The target is a ChrR-like cupin domain-containing protein from Pseudomonadota, possibly just one domain of it: MFKTALKAISAAALIALSTAAFAGGDEDHMTQLKDIEWTQFGNTPLHLSVLWGDRETGPYGMYLKIPGGFHVVEHGHTNTYYAVTIQGQWEHTRAGKKEVLPVGSFVMQPGEEFHDDACVGPKDCILLVVQNGKGDVLLPQ

The starting design is a 63-residue minibinder: MKKVVASYLKVGDRYLYWLYEVDPDGWMEYIGAFIDDEPDEELRRRAESGELTREEAEALAAR

Predicted starting complex, target first:
Amino acid sequence: MFKTALKAISAAALIALSTAAFAGGDEDHMTQLKDIEWTQFGNTPLHLSVLWGDRETGPYGMYLKIPGGFHVVEHGHTNTYYAVTIQGQWEHTRAGKKEVLPVGSFVMQPGEEFHDDACVGPKDCILLVVQNGKGDVLLPQ
Amino acid sequence: MKKVVASYLKVGDRYLYWLYEVDPDGWMEYIGAFIDDEPDEELRRRAESGELTREEAEALAAR
């Protein structure tokens, strides 16, 4: 008798949770690419703009701009990233494979694996980068 | 006129340096990179003042 009433409450909760997951919210932030505000990354020609989350503390998404002709030498990250080429010709090298990745190309880069990046140019490269944890840089020994 | 530029990123206790030429249109030609245990203020000063040559940058990147 008593356990039957508990099941009815659970069903209602699941419906509400599903609605919240797809609502998207009234505060949706929309920014055109031309209006992105870039921040220099360290003393490098790389620029970034965090779109959501906090790169220093947890999961985030950003635009990363690599100037045409610049090489981001071999490095790694603690956390896996997912990236899409938004502009330019992104060259990505991992596990001995070098690929030139035009607009629309997708990469899943495993965490802790060393890889290389470059922008073939002449246009600057812009990547959407999503990371399931905080950002960092690891250097080979 | 092209200029040699030195850029860097601090990674833990180490510094990753990049060396490249920048032409008047902003195009970057990568020369090389190296890791150092200490910041190199003199390298940065020489690059900013135009004292760093392409040949010197190539030599630095080879070490």

The site is made of target loops: F41 and N43 to P45, P67 to V73, V120 to P122, and V137 with L139 to Q141. The binder meets them with three strands. All structures here are computed, so read every effect on binding as a prediction, not a measurement.

Each trial mutates the reference, meaning the best binder so far, and is compared with it.

## Trial 1: position 9

The first mutation is L to V at position 9, a strand 1 leucine resting against target F41 and V137. Predicted affinity decreases sharply, and no reliable binding pose emerges. Valine is shorter and branches near the backbone, so it may not bridge those hydrophobic residues.

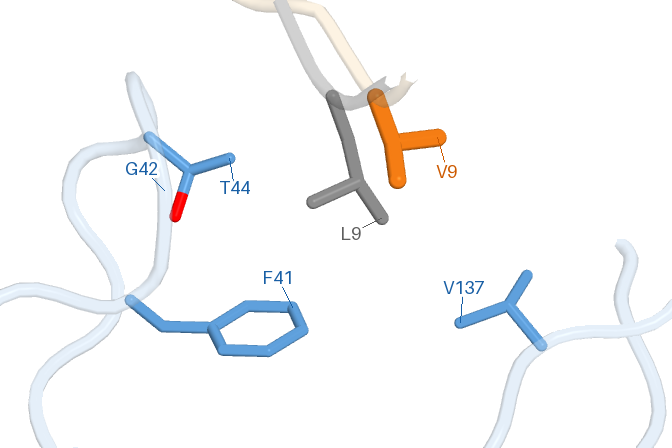
L to V at position 9 near target F41, T44 and V137, with the old side chain gray, the new one orange and the target blue. The close-ups each come from a single predicted structure, whose polar contacts are dashed; some don't hold up in repeat predictions, and the text doesn't count them.

## Trial 2: position 11

Farther along strand 1, V to N at position 11 replaces a side chain touching target V137 and L139. The variant is predicted to bind far more weakly, with its placement uncertain. A polar amide probably suits these aliphatic partners poorly, since neither side chain can hydrogen-bond to it.

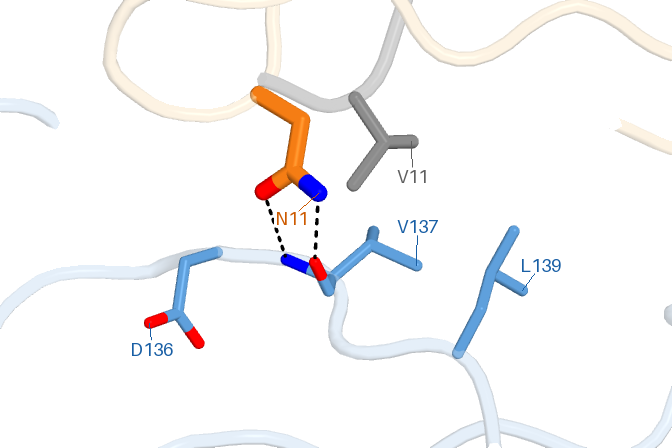
V to N at position 11, with target D136, V137 and L139.

## Trial 3: position 44

R to L at position 44 alters a helix residue with no consistent target contact. It comes out ahead in the prediction and becomes the reference. The leucine also stays off the target, but binder R14 gains a hydrogen bond to the backbone of target L139. Any effect is presumably indirect, and the contacts don't reveal how it arises.

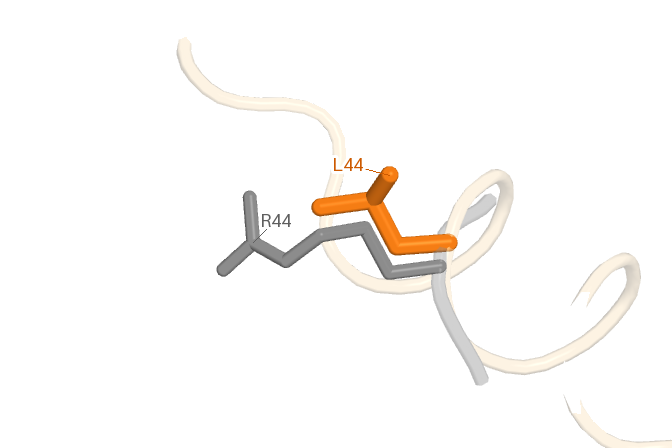
R to L at position 44, with no target residue close enough to draw.

## Trial 4: position 7

Next is S to L at position 7, where serine grazes target N43, T44 and P45. This is predicted to be strongly deleterious, and the model finds no convincing pose. There may be too little room beside that loop for leucine.

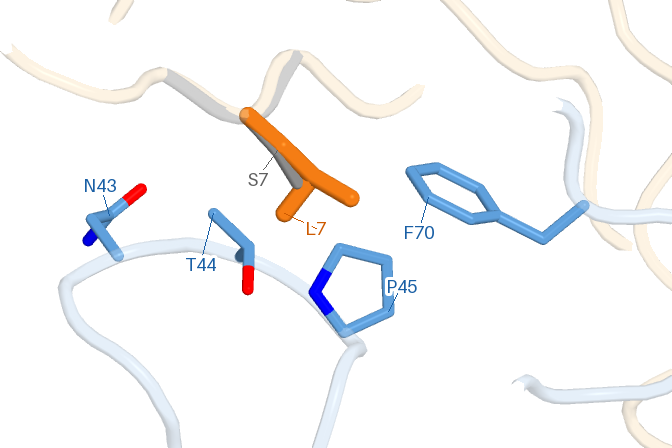
S to L at position 7, overlaid on the earlier pose, with target N43, T44, P45 and F70.

## Trial 5: positions 9 and 35

L to V at position 9 is paired with I to T at position 35. The leucine contacts target F41, T44 and V137, and the isoleucine contacts L139. The pair is predicted to destabilize the complex greatly.

V9 keeps only F41, and T35 just brushes L139. Binder S7 gains contact with target T44, but binder R14 and W18 lose hydrogen bonds to the target backbone. The valine fared badly alone, so the threonine's share is unclear.

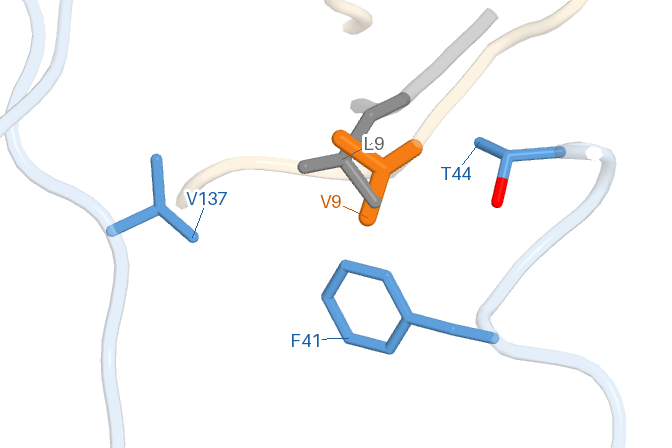
L to V at position 9, with target F41, T44 and V137.

## Trial 6: positions 33 and 35

On strand 3, A to D at position 33 and I to M at position 35 change residues lying against target V73 and L139, respectively. Together they come out far behind in the prediction.

Both keep their partners, yet binder L9 loses target T44, V11 loses target V137, and R14 loses its hydrogen bond to target L139. A charge against valine is a plausible cost, though the flexible methionine could also contribute.

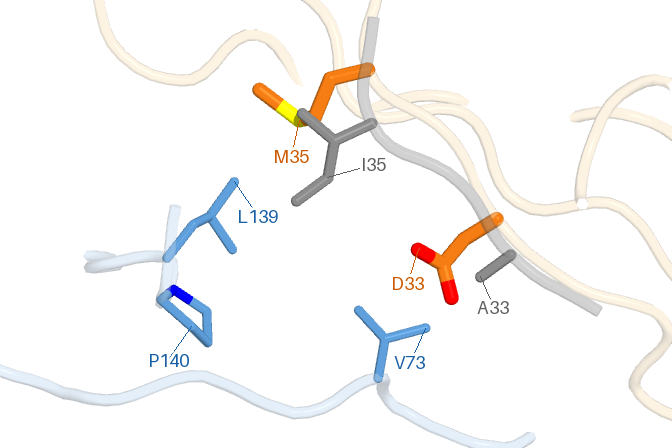
A to D at position 33 and I to M at position 35, with target V73, L139 and P140.

## Trial 7: positions 27 and 63

This trial combines W to K at position 27 with R to Q at position 63. The tryptophan covers target G68, G69, G121 and P122, while the terminal arginine has no lasting contact. The result is predicted to be neutral, and the reference stays.

K27 only skims P122, and Q63 remains off the target. The tryptophan's broad contact apparently contributes little, unless the other mutation offsets its loss.

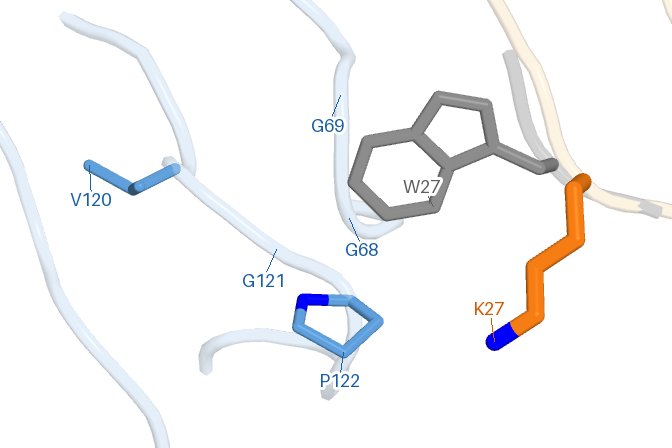
W to K at position 27, with target G68, G69 and V120 to P122.

## Trial 8: position 30

Y to S at position 30 replaces a ring that leans on target H71 and V73. Predicted affinity increases, and this variant is the new reference.

S30 still touches H71, hydrogen-bonds to its backbone, and forms a backbone-to-backbone bond with target G69. Binder M28 trades its packing against target F70 for a backbone bond to it. Removing the bulky ring may let strand 3 settle against this loop.

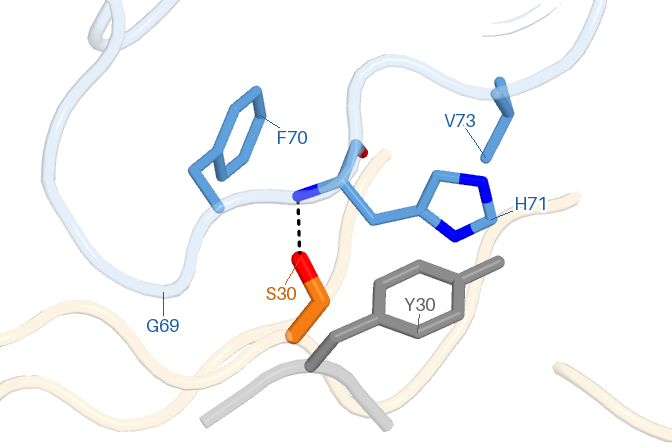
Y to S at position 30, with target G69, F70, H71 and V73.

## Trial 9: position 8

Y to L at position 8 changes a residue that lies against target N43 and pairs with it through a backbone hydrogen bond. Much weaker binding is predicted, without a dependable pose. Leucine could make the same backbone bond, so the flat ring probably matters, either against N43 or in supporting the strand.

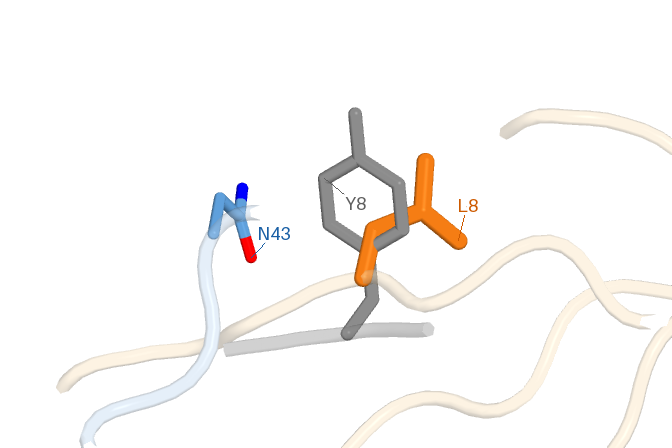
Y to L at position 8, with target N43.

## Trial 10: positions 6 and 20

Here A to V at position 6 accompanies Y to L at position 20. The alanine lightly touches target N43, and the tyrosine sits against P45 and F70. The combination is predicted to bind more tightly and is carried forward.

V6 remains marginal, and L20 keeps only F70. Binder S7 now meets target P45 and binder M28 regains packing with F70, while S7 and S30 lose hydrogen bonds to target N43 and G69, respectively. Leucine may leave its neighbors more room, and valine generally favors strands, but neither can be credited separately.

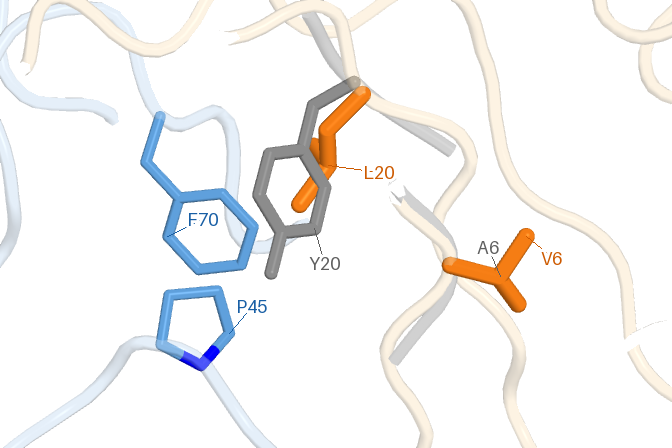
A to V at position 6 and Y to L at position 20, with target P45 and F70.

## Trial 11: positions 16 and 33

L to W at position 16 comes with A to L at position 33. Both original residues touch target V73, and L16 also reaches L139. Predicted affinity falls steeply.

W16 contacts target V72, H75, V137 and L139, and L33 stays on V73. However, binder W18 loses V73, and binder R14 loses its bonds to target L139 and P140. The combined bulk probably displaces these neighbors.

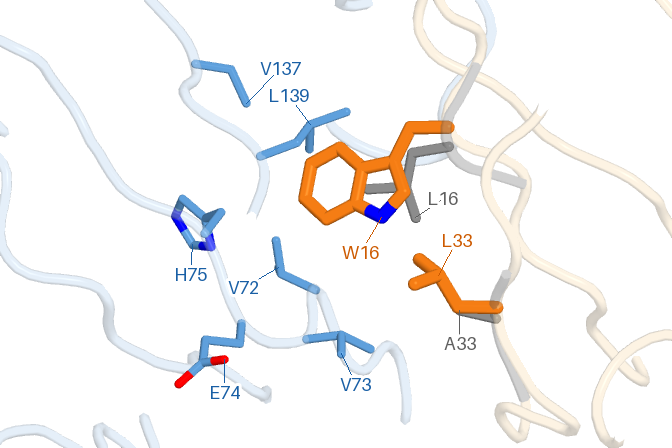
L to W at position 16 and A to L at position 33, with target V72 to H75, V137 and L139.

## Trial 12: position 9

L to K at position 9 swaps out the leucine spanning target F41, T44 and V137. The lysine variant is predicted to bind much more weakly. K9 retains only F41, and binder R14, W27 and M28 each lose a contact too. Lysine has length, but its charged tip likely fits this largely nonpolar spot poorly.

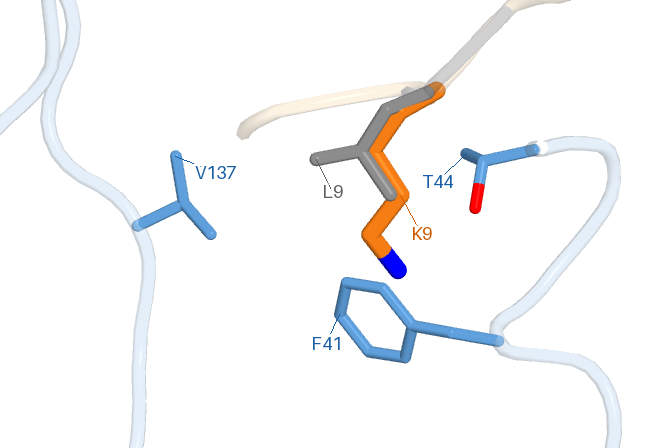
L to K at position 9, with target F41, T44 and V137.

## Trial 13: positions 9 and 16

The mutations are L to E at position 9 and L to R at position 16. The first leucine contacts target F41, T44 and V137, and the second V73 and L139. They are predicted to be severely deleterious, leaving no trustworthy pose. Burying charges against hydrophobic surface is the likely problem, though their shares can't be separated.

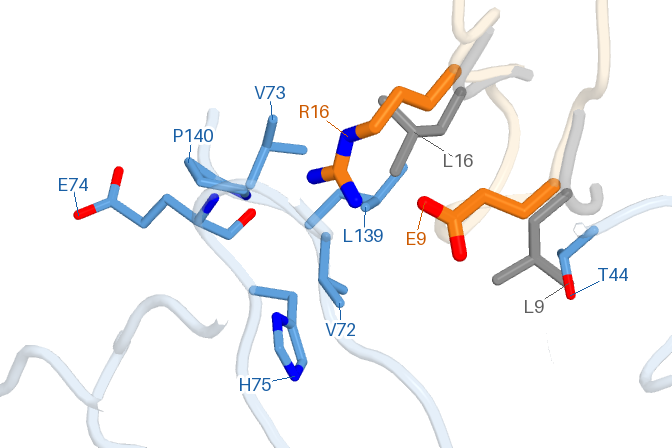
L to E at position 9 and L to R at position 16, overlaid on the earlier pose, with target T44, V72 to H75, L139 and P140.

## Trial 14: position 27

W to Y at position 27 exchanges the ring lying over target G68, G69 and V120 to P122. Predicted affinity is essentially unchanged, so tryptophan stays. Y27 keeps G68, G69 and P122. As with the lysine, shedding contact here seems to cost little.

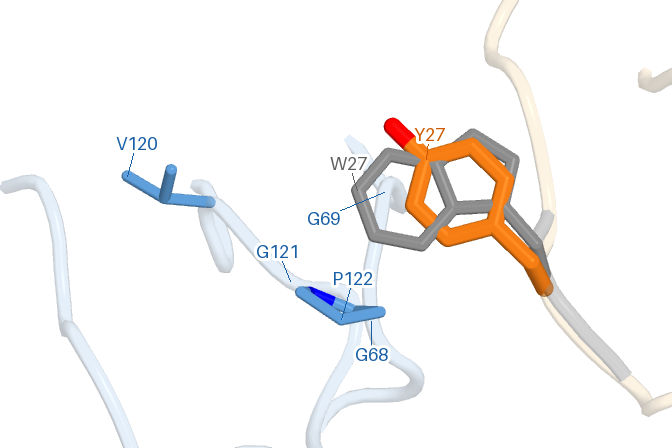
W to Y at position 27, with target G68, G69 and V120 to P122.

## Trial 15: position 14

R to Y at position 14 replaces a strand 2 arginine that touches target L139 and hydrogen-bonds to the backbone of L139 and P140. This comes out behind in the prediction. Y14 merely grazes L139, and binder L16 loses that residue. Tyrosine probably cannot match arginine's flexible reach and multiple donors for backbone carbonyls.

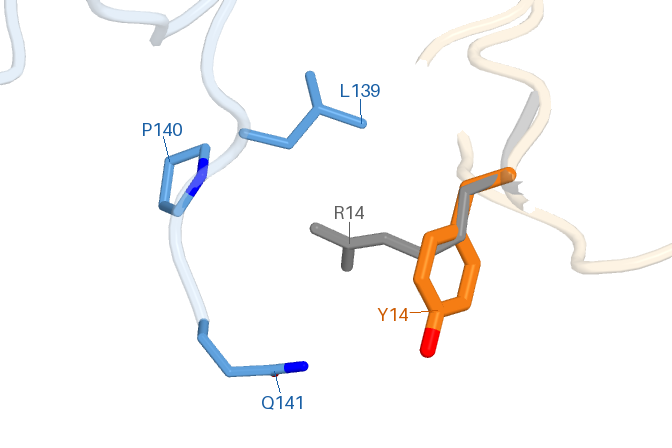
R to Y at position 14, with target L139, P140 and Q141.

## Trial 16: positions 11 and 14

V to K at position 11 is combined with R to I at position 14. The valine rests on target V137 and L139, and the arginine bonds to the L139 and P140 backbone. The complex is predicted to be heavily destabilized, and its pose is unresolved. Either could hurt: lysine brings charge to a hydrophobic patch, and isoleucine's side chain cannot donate hydrogen bonds.

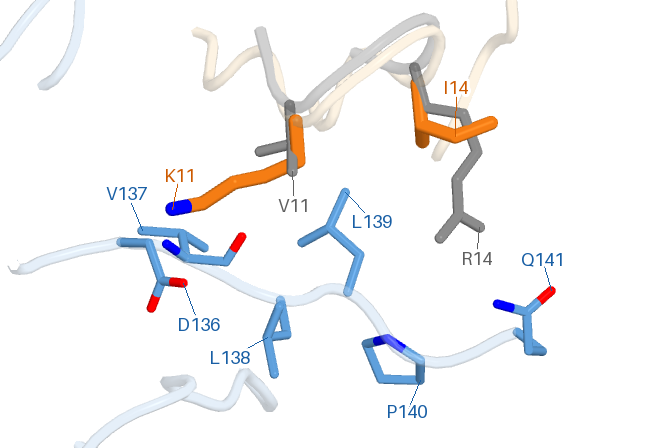
V to K at position 11 and R to I at position 14, overlaid on the earlier pose, with target D136 to Q141.

## Trial 17: position 30

S to L at position 30 changes the serine that touches target H71 and bonds to its backbone. The prediction is about level, and serine is retained. L30 still contacts H71 without the bond, and binder M28 loses its backbone bond to target F70. Serine's earlier advantage may therefore owe more to removing tyrosine than to hydrogen bonding.

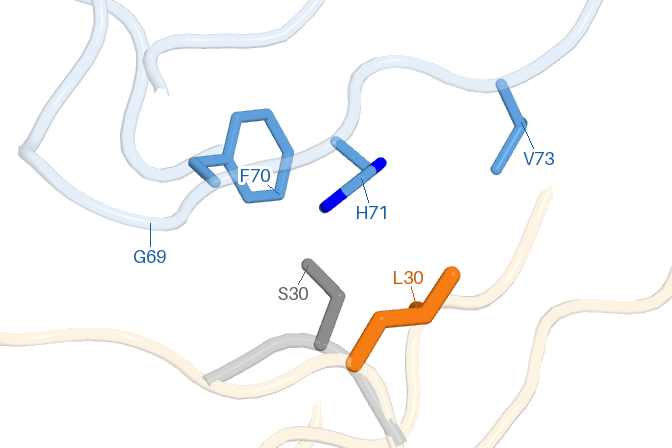
S to L at position 30, with target G69, F70, H71 and V73.

## Trial 18: positions 28 and 29

M to Q at position 28 is joined by E to A at position 29. The methionine nestles against target P45, P67 and F70, with backbone bonds to G68 and F70, while the glutamate skims G69. Predicted affinity decreases.

Q28 keeps the backbone bonds but packs only against P67, and A29 still skims G69. Binder S30 regains its G69 bond, and binder W27 loses target V120. Reduced hydrophobic packing is a plausible cause, although the alanine isn't tested alone.

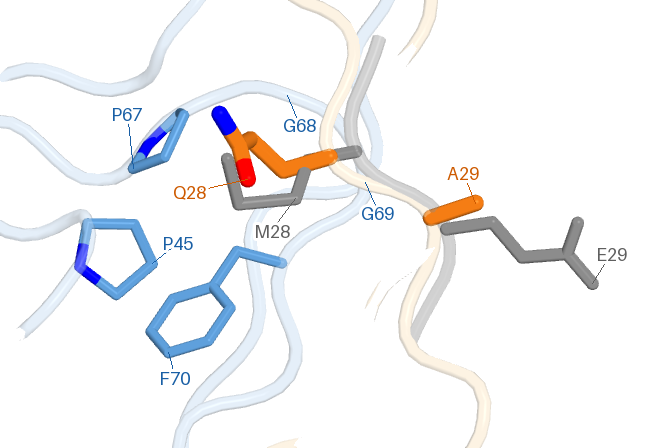
M to Q at position 28 and E to A at position 29, with target P45 and P67 to F70.

## The resulting design

The best design overall is the one from trial 10: MKKVVVSYLKVGDRYLYWLLEVDPDGWMESIGAFIDDEPDEELLRRAESGELTREEAEALAAR

It carries A to V at position 6, Y to L at position 20, Y to S at position 30 and R to L at position 44. It is predicted to bind far more tightly than the start, with a confidently modeled interface.

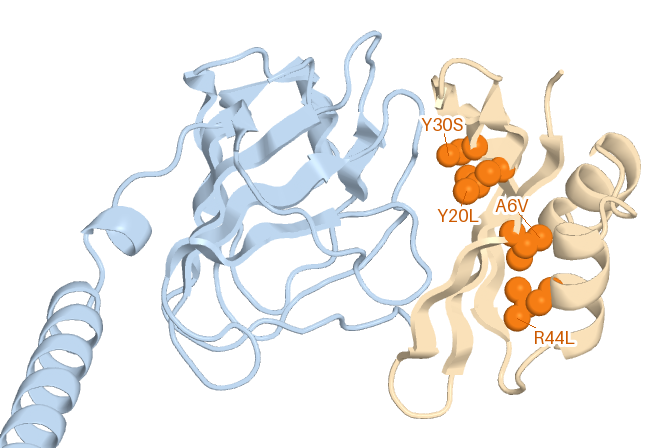
The final complex, with the target pale blue, the binder pale orange and the mutated side chains as orange spheres.

## What this target wants

The predictions favor aliphatic side chains over target F41, V73, V137 and L139: leucine at binder position 9, valine at 11 and, on evidence from paired mutations, leucine at 16, alanine at 33 and isoleucine at 35. They also favor tyrosine at 8 beside target N43, a small residue at 7, and arginine at 14 for the target's L139 and P140 backbone.

Around target F70, the preferred design has methionine at 28, leucine at 20 and tryptophan at 18, though that tryptophan is never mutated. Position 30 does better in the models with serine or leucine than with tyrosine, and position 27 appears tolerant.

Going by these predictions, avoid polar or charged groups on the hydrophobic patch, shortening the leucine at 9, and adding bulk at 7 or at 16 and 33 together.